# Tuning a minibinder against an excisionase-family protein

The target is an excisionase-family DNA binding domain-containing protein from Bacteroidota: MSSNIRIERVCQYCGTKFIAKTIVTRYCSHSCNRKAYKLEQRNKKIDYIRYAVRNIEELKYQSIGPPIYLTVKETSAILKCSTKMVYFLITTSRLKAINLSVRKTRINVLDLALIY

Our starting point is a minibinder of 75 residues: HHHYSSKERLVMLVEIIRALQYIIKNVPESEADRPRRRVARRYGVSKKSVDRVYDLLRNGRAAKAAKFLSRVLAQ

Co-folded model of the target and the binder:
Amino acid sequence: MSSNIRIERVCQYCGTKFIAKTIVTRYCSHSCNRKAYKLEQRNKKIDYIRYAVRNIEELKYQSIGPPIYLTVKETSAILKCSTKMVYFLITTSRLKAINLSVRKTRINVLDLALIY
Amino acid sequence: HHHYSSKERLVMLVEIIRALQYIIKNVPESEADRPRRRVARRYGVSKKSVDRVYDLLRNGRAAKAAKFLSRVLAQ
């Protein structure tokens, strides 16, 4: 009435043939499962560190996280100028800005590097 | 003692923020010390300052992070 499913598979960690009881079993033992998990976590760690450190310059001008919007006052503090000067830069199209509503001007921090 | 033009400081500010945002998104915090040290070395900014910016960004205080970093880069 019932039967056990026995499927020959190859362990995805050690390469040994084994008999699995399900079609989704990937490893021949708990030990190999744990080793594969640790290896995967180590490889992810190495990849992240290598990418983050090696490719900083390649991240130039890319938005990676949520946008950082500044007020005019915050922008003036960063630029070390008056708020009047910030509005001047905006009205002359030298600094990109958005208006969320009347008197809610916002500047993306990434656009500060594009002022000319 | 260093002197950076206004443009150089703004480019450095944006690059450091992008690098730290990338680290926050993609590197577990327990592993983020080495990437933060490389950012500090790459831009000539103290590790303490980079860690402060990182923490502010992680805690959703991004405008404060940018203001702090701007002050650090002006020195």
């Amino acid at each position: 009435m019932s039967s056990n499913i026995r499927i020959e598979r190859v362990c995805q960690y050690c390469g040994t043939k084994f008999i699995a009881k399900t079609i989704v079993t990937r490893y021949c033992s708990h030990s190999c499962n744990r080793k594969a998990y640790k290896l995967e976590q180590r490889n992810k760690k190495i990849d992240y560190i290598r990418y983050a450190v090696r490719n900083i310059e390649e991240l130039k001008y890319q938005s990676i996280g949520p946008p950082i919007y500044l007020t005019v006052k915050e922008t003036s503090a960063i630029l070390k100028c008056s708020t009047k000067m910030v509005y001047f830069l905006i009205t002359t199209s030298r600094l990109k800005a958005i208006n969320l509503s009347v008197r809610k001007t916002r500047i993306n921090v990434l656009d500060l590097a594009l002022i000319y | 003692h260093h002197h950076y033009s206004s443009k150089e400081r703004l480019v450095m500010l944006v690059e450091i923020i992008r690098a730290l945002q990338y680290i926050i998104k993609n590197v577990p915090e327990s592993e983020a010390d080495r990437p933060r040290r490389r950012v500090a070395r790459r831009y000539g900014v103290s590790k303490k300052s980079v860690d402060r910016v990182y923490d502010l960004l992680r805690n959703g205080r991004a405008a404060k992070a940018a203001k702090f970093l701007s002050r650090v880069l002006a020195q």

The site is largely hydrophobic. Binder helix 1 lays L10 against target L79 and L112, and V14 against L110 and A113, while its K7, R18 and Q21 hydrogen-bond to the target backbone. Helix 2 meets target I49 and I56, and helix 4 covers I68 and I78.

All the structures and binding effects we will discuss are computed, not measured at the bench. Each step is compared with the reference, meaning the best design so far.

## Step 1: A19→Y and R34→D

We begin with binder A19, which grazes target I56 and L59, and R34, which has no stable partner. The mutant is expected to be a weaker binder, so we keep the starting design. It cannot be placed reliably on the target. Tyrosine may be too bulky here, though the charge reversal could also matter.

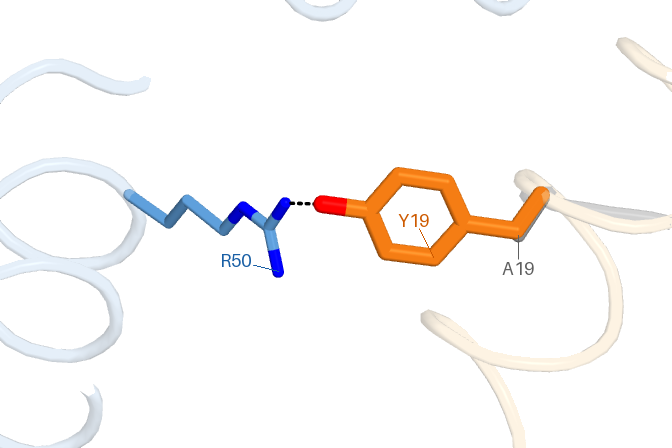
A19→Y is shown with target R50, with the old side chain in gray, the new one in orange and the target in blue. Only one of the repeated predictions is pictured each time, with dashes for its possible hydrogen bonds; the text follows the consensus of the predictions, so the two can differ.

## Step 2: A19→V and A63→Y

A19 changes again, now with binder A63, which just reaches target L70 and E74. Predicted binding is about the same, and the reference stays. Y63 rests against target L70, E74 and I78, but binder R18 loses a hydrogen bond and S70 loses its packing against I78. Gains and losses may cancel.

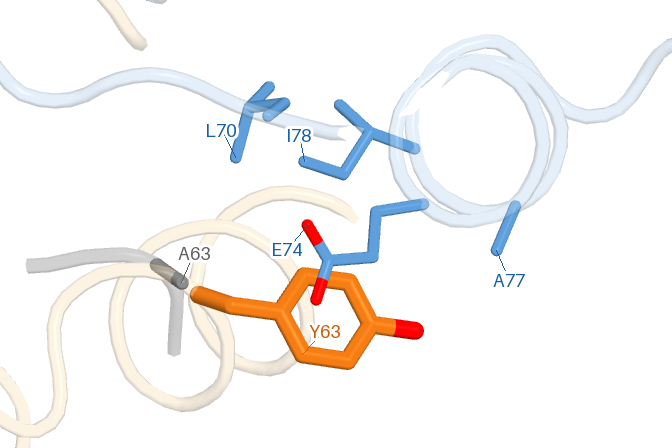
A63→Y appears among target L70, E74, A77 and I78.

## Step 3: K67→L and S70→A

In helix 4, K67 and S70 both lie against target I78, and the serine also hydrogen-bonds to its backbone. We expect a stronger binder from this pair, and it becomes the reference. Both new residues contact I78, and L67 also reaches target E74. Nonpolar side chains probably suit the isoleucine well enough to outweigh the lost hydrogen bond, although we cannot divide the credit.

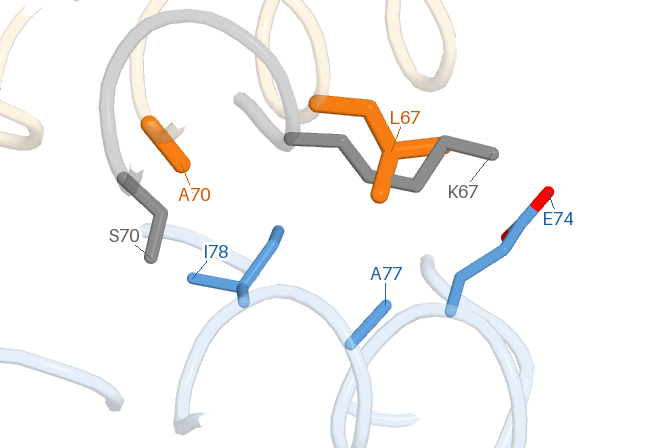
K67→L and S70→A are drawn with target E74, A77 and I78.

## Step 4: A19→G and K25→Y

Back in helix 1, A19 brushes target L59, and K25 has no lasting contact. This variant is expected to bind more strongly, so both mutations carry forward. The binder shifts: Y25 settles on target G65 and P66, E15 meets A52, and G19 holds no steady contact. A ring can lie flat on a glycine–proline loop, but trimming residue 19 may also help the new fit.

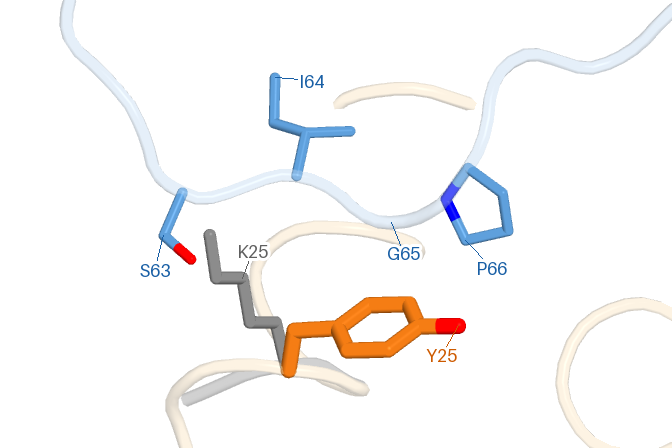
K25→Y is overlaid on the new pose beside target S63, I64, G65 and P66.

## Step 5: R18→M and A66→G

Binder R18 leans on target L59 and L110, while A66 skims L70, I78 and V109. The prediction is a weaker binder, and we keep neither change. M18 retains only L110, G66 just reaches I78, and binder A70 loses its hold on I78. Thinner packing is a plausible cause, and glycine may also loosen helix 4.

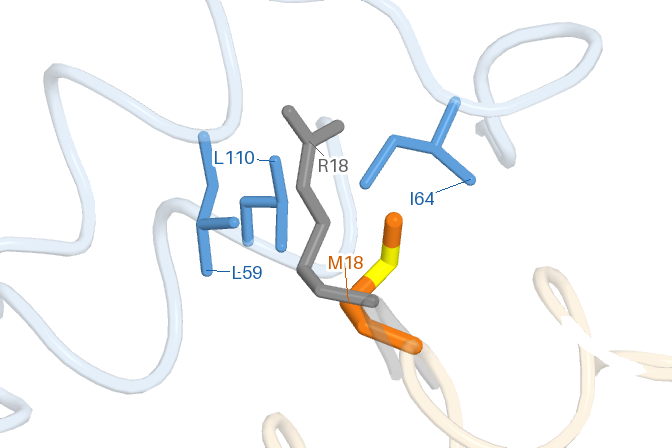
R18→M is shown with target L59, I64 and L110.

## Step 6: E15→K and A74→F

Binder E15 sits against target A52, and A74 lightly touches K80. Binding is expected to weaken, leaving the reference in place. In the shifted complex, K15 has no stable partner, F74 only grazes target I78 and K80, and binder K7 loses its hydrogen bond to A113. The added ring apparently offers little in return for those losses.

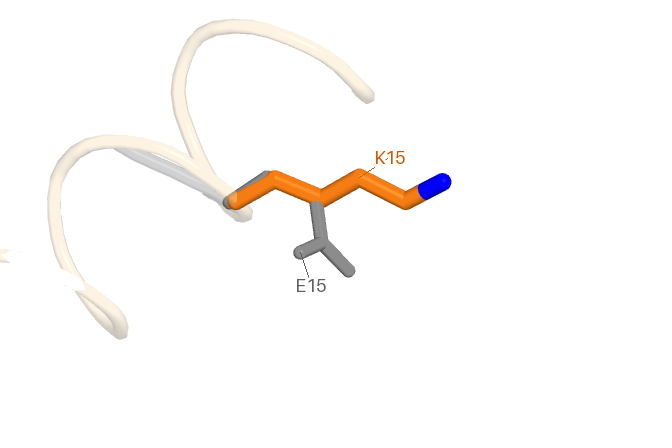
E15→K is shown with no target residue near enough to draw.

## Step 7: E8→D and Y25→A

Binder E8 brushes target K45 and I49, while Y25 covers G65 and P66. Here we expect a weaker binder, which we set aside. The pose moves, D8 loses touch, and A25 only just reaches target I64. Uncovering the loop may be costly, though aspartate is also a poorer helix former than glutamate.

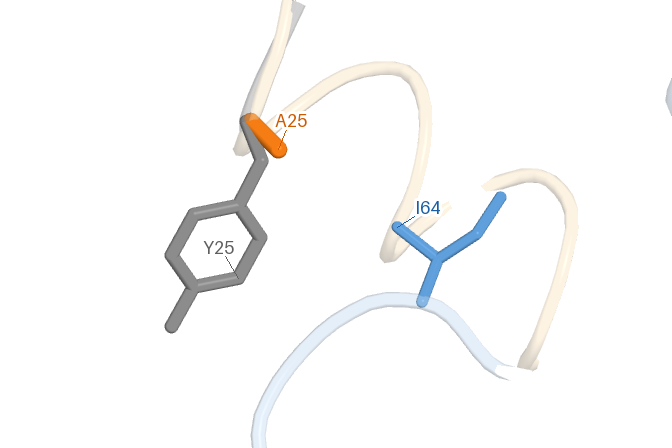
Y25→A is overlaid on the new pose near target I64.

## Step 8: E15→Q and Y25→R

Now take binder E15, on target A52, together with Y25 on the loop. Expected binding hardly changes, and the reference holds. Q15 keeps the A52 contact, while R25 skims target I64 and G65. This suggests that neither the negative charge at 15 nor the ring at 25 is indispensable.

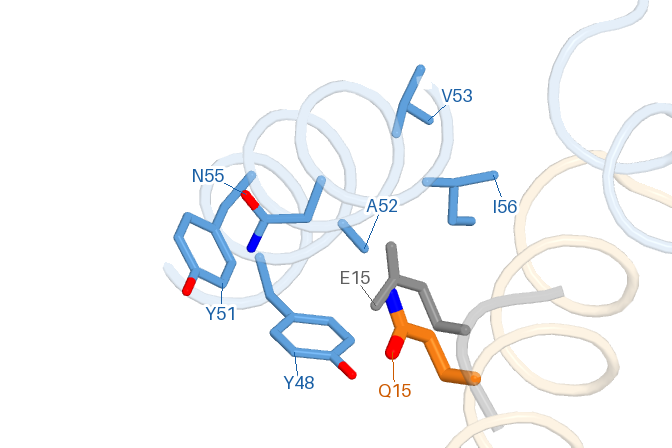
E15→Q appears with target Y48, Y51, A52, V53, N55 and I56.

## Step 9: R18→W and Y25→A

These mutations replace the arginine on target L59 and L110 and the tyrosine on G65 and P66. The result is predicted to be a weaker binder and is dropped. W18 trades L110 for I64, which A25 merely grazes. Either lost contact, with L110 or with G65 and P66, could be responsible.

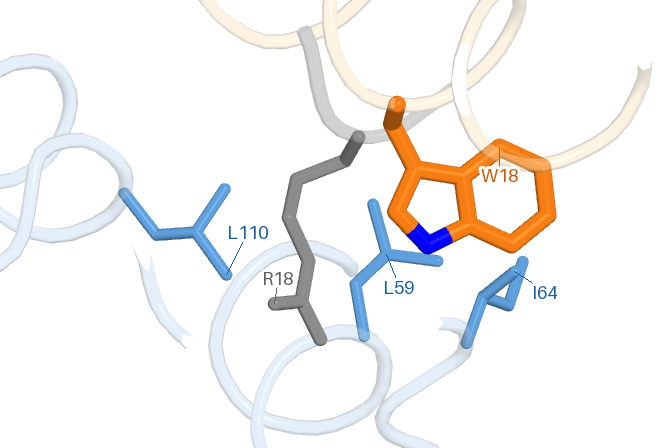
R18→W is drawn with target L59, I64 and L110.

## Step 10: A62→M and L67→V

In helix 4, A62 contacts target I68, and L67 spans E74 and I78. We expect about equal binding, so nothing carries forward. M62 stays on I68, and V67 keeps I78 but gives up E74. Preserving the contacts with these isoleucines may be enough.

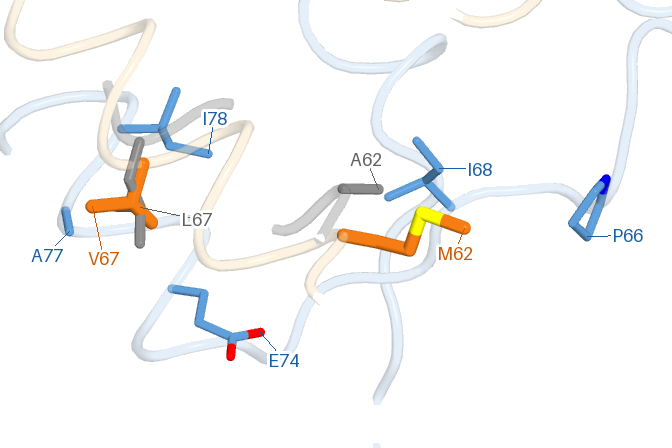
L67→V and A62→M are shown with target P66, I68, E74, A77 and I78.

## Step 11: Y25→H and A62→I

Next come binder Y25, over target G65 and P66, and A62, against I68. This design is expected to be a far weaker binder, and the reference stands. No reliable arrangement of the complex emerges, so contacts cannot explain the drop.

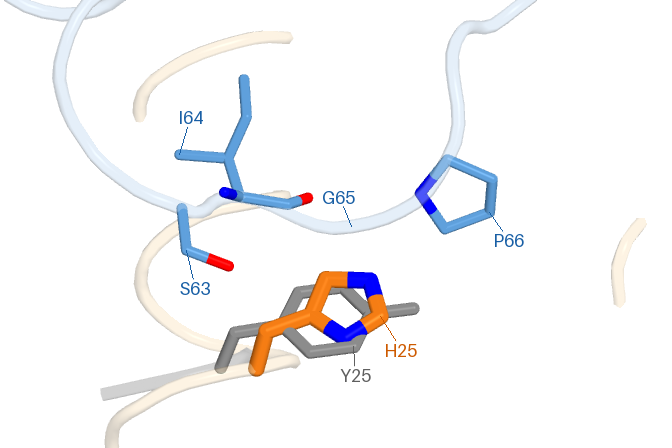
Y25→H appears beside target S63, I64, G65 and P66.

## Step 12: V11→E and R42→V

Binder V11 rests on target A52, and R42 makes faint contact with Y51. Weaker binding is predicted, so we discard the pair. The binder shifts and V42 finds target V53, but E11 only skims A113, and both E11 and E15 are off A52. Putting a charge into a nonpolar contact is one likely cost.

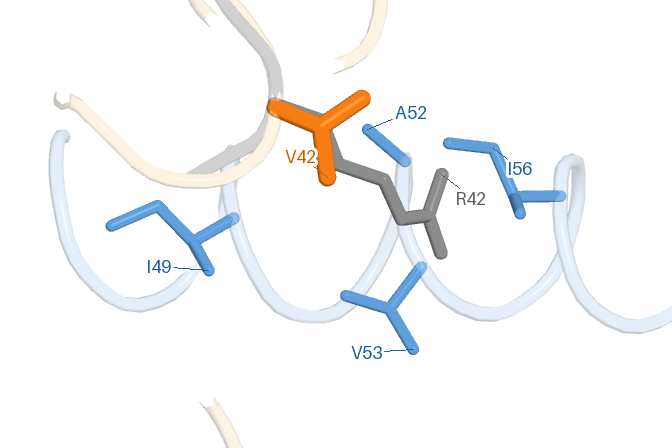
R42→V is overlaid on the new pose with target I49, A52, V53 and I56.

## Step 13: E8→D and A63→M

Both old residues are peripheral: binder E8 grazes target K45 and I49, and A63 grazes L70 and E74. A much weaker binder is expected, and we keep the reference. Its placement is too uncertain to supply a reason, although E8→D was also part of the loss in step 7.

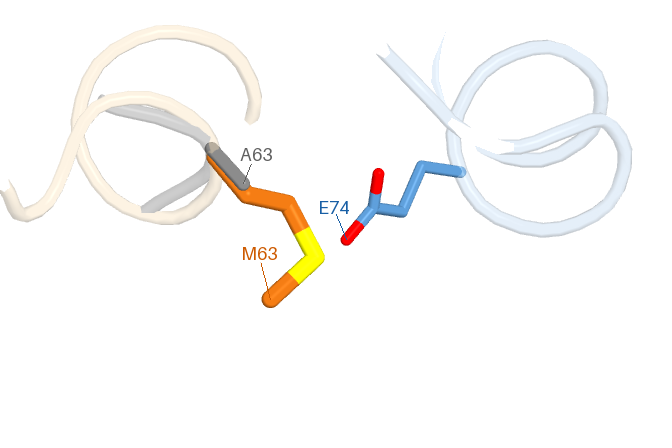
A63→M is overlaid on the new pose near target E74.

## Step 14: S6→L and A62→G

Binder S6 has no regular partner, while A62 lies against target I68. The pair is expected to give a stronger binder and becomes the reference. L6 brushes target I78 and L79, and G62 eases away from I68. Such light contacts explain little, but leucine may extend the hydrophobic face, or glycine may give helix 4 room to settle.

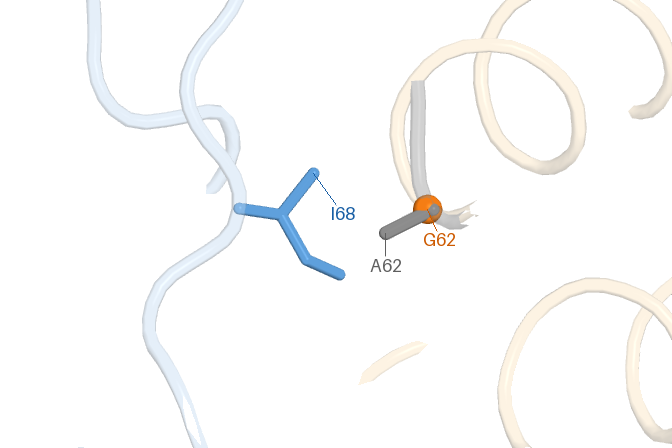
A62→G is overlaid on the new pose beside target I68.

## Step 15: G62→I and L67→I

Binder G62 now just reaches target I68, and L67 still covers E74 and I78. Predicted binding is far weaker, so neither mutation is kept. I62 contacts target I68, and I67 contacts A77 and I78, which does not explain the drop. Isoleucine at 62 also featured in step 11, whereas methionine was tolerated, so branching near the backbone may fit poorly there.

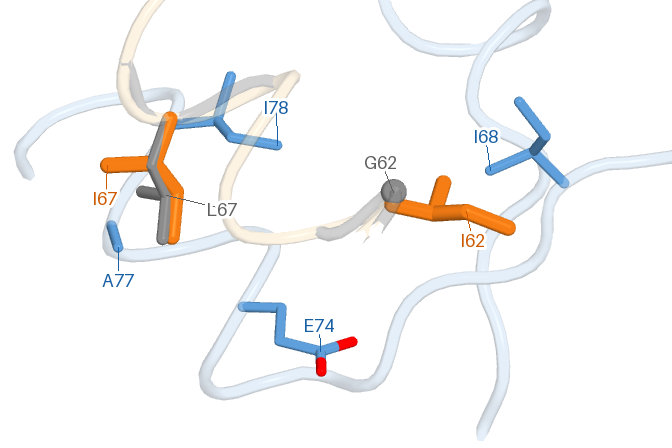
L67→I and G62→I are overlaid on the new pose with target I68, E74, A77 and I78.

## Step 16: Y25→V and N26→F

Binder Y25 lies across target I64, G65 and P66, and N26 skims I64. We expect a binder of similar strength, and the reference is unchanged. V25 grazes I64 and G65, and F26 grazes I64. New contacts from binder H2, Y4 and K7 to target I46, I49 and V53 may offset the looser hold on the loop.

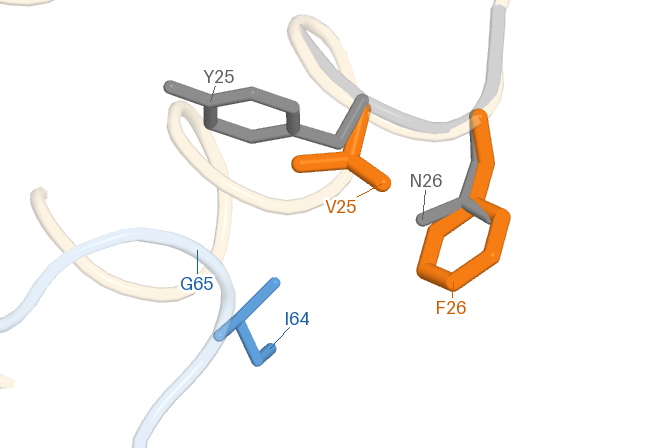
Y25→V and N26→F are overlaid on the new pose with target I64 and G65.

## What this target wants

The best design overall is the one from step 14: HHHYSLKERLVMLVEIIRGLQYIIYNVPESEADRPRRRVARRYGVSKKSVDRVYDLLRNGRGAKAALFLARVLAQ

It carries S6→L, A19→G, K25→Y, A62→G, K67→L and S70→A. It is expected to be a far stronger binder than the start, and its interface is modelled with confidence.

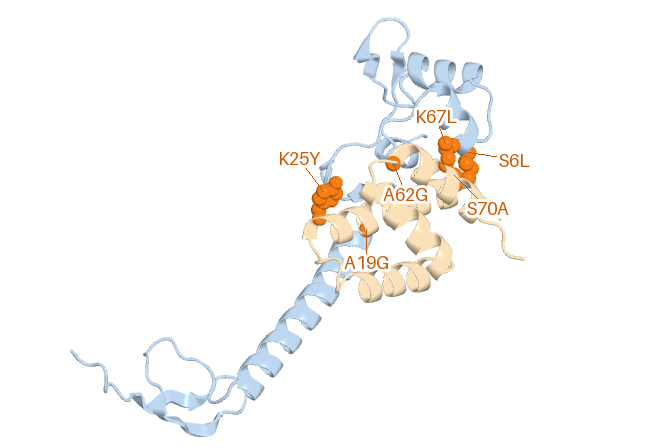
The final complex shows the target in pale blue and the binder in pale orange, with side chains that differ from the start as orange spheres.

The predictions favor a mostly nonpolar face edged by hydrogen bonds to the target backbone. In helix 1, L10 and V14 cover the patch around target L79, L110 and L112, Y22 meets I64, and K7 and Q21 supply the hydrogen bonds. None of these was varied. R18 rests on target L110 and Y25 on the I64–P66 loop, although arginine and valine at 25 are tolerated alongside other changes. In helix 4, nonpolar residues at 67 and 70 suit target I78. The best design also has glycine at binder positions 19 and 62 and leucine at 6.

Because the mutations came in pairs, the warnings are tentative. In the binder, the predictions disfavor isoleucine at 62, aspartate at 8, alanine or histidine at 25, a charge at 11 and replacing R18 with methionine or tryptophan.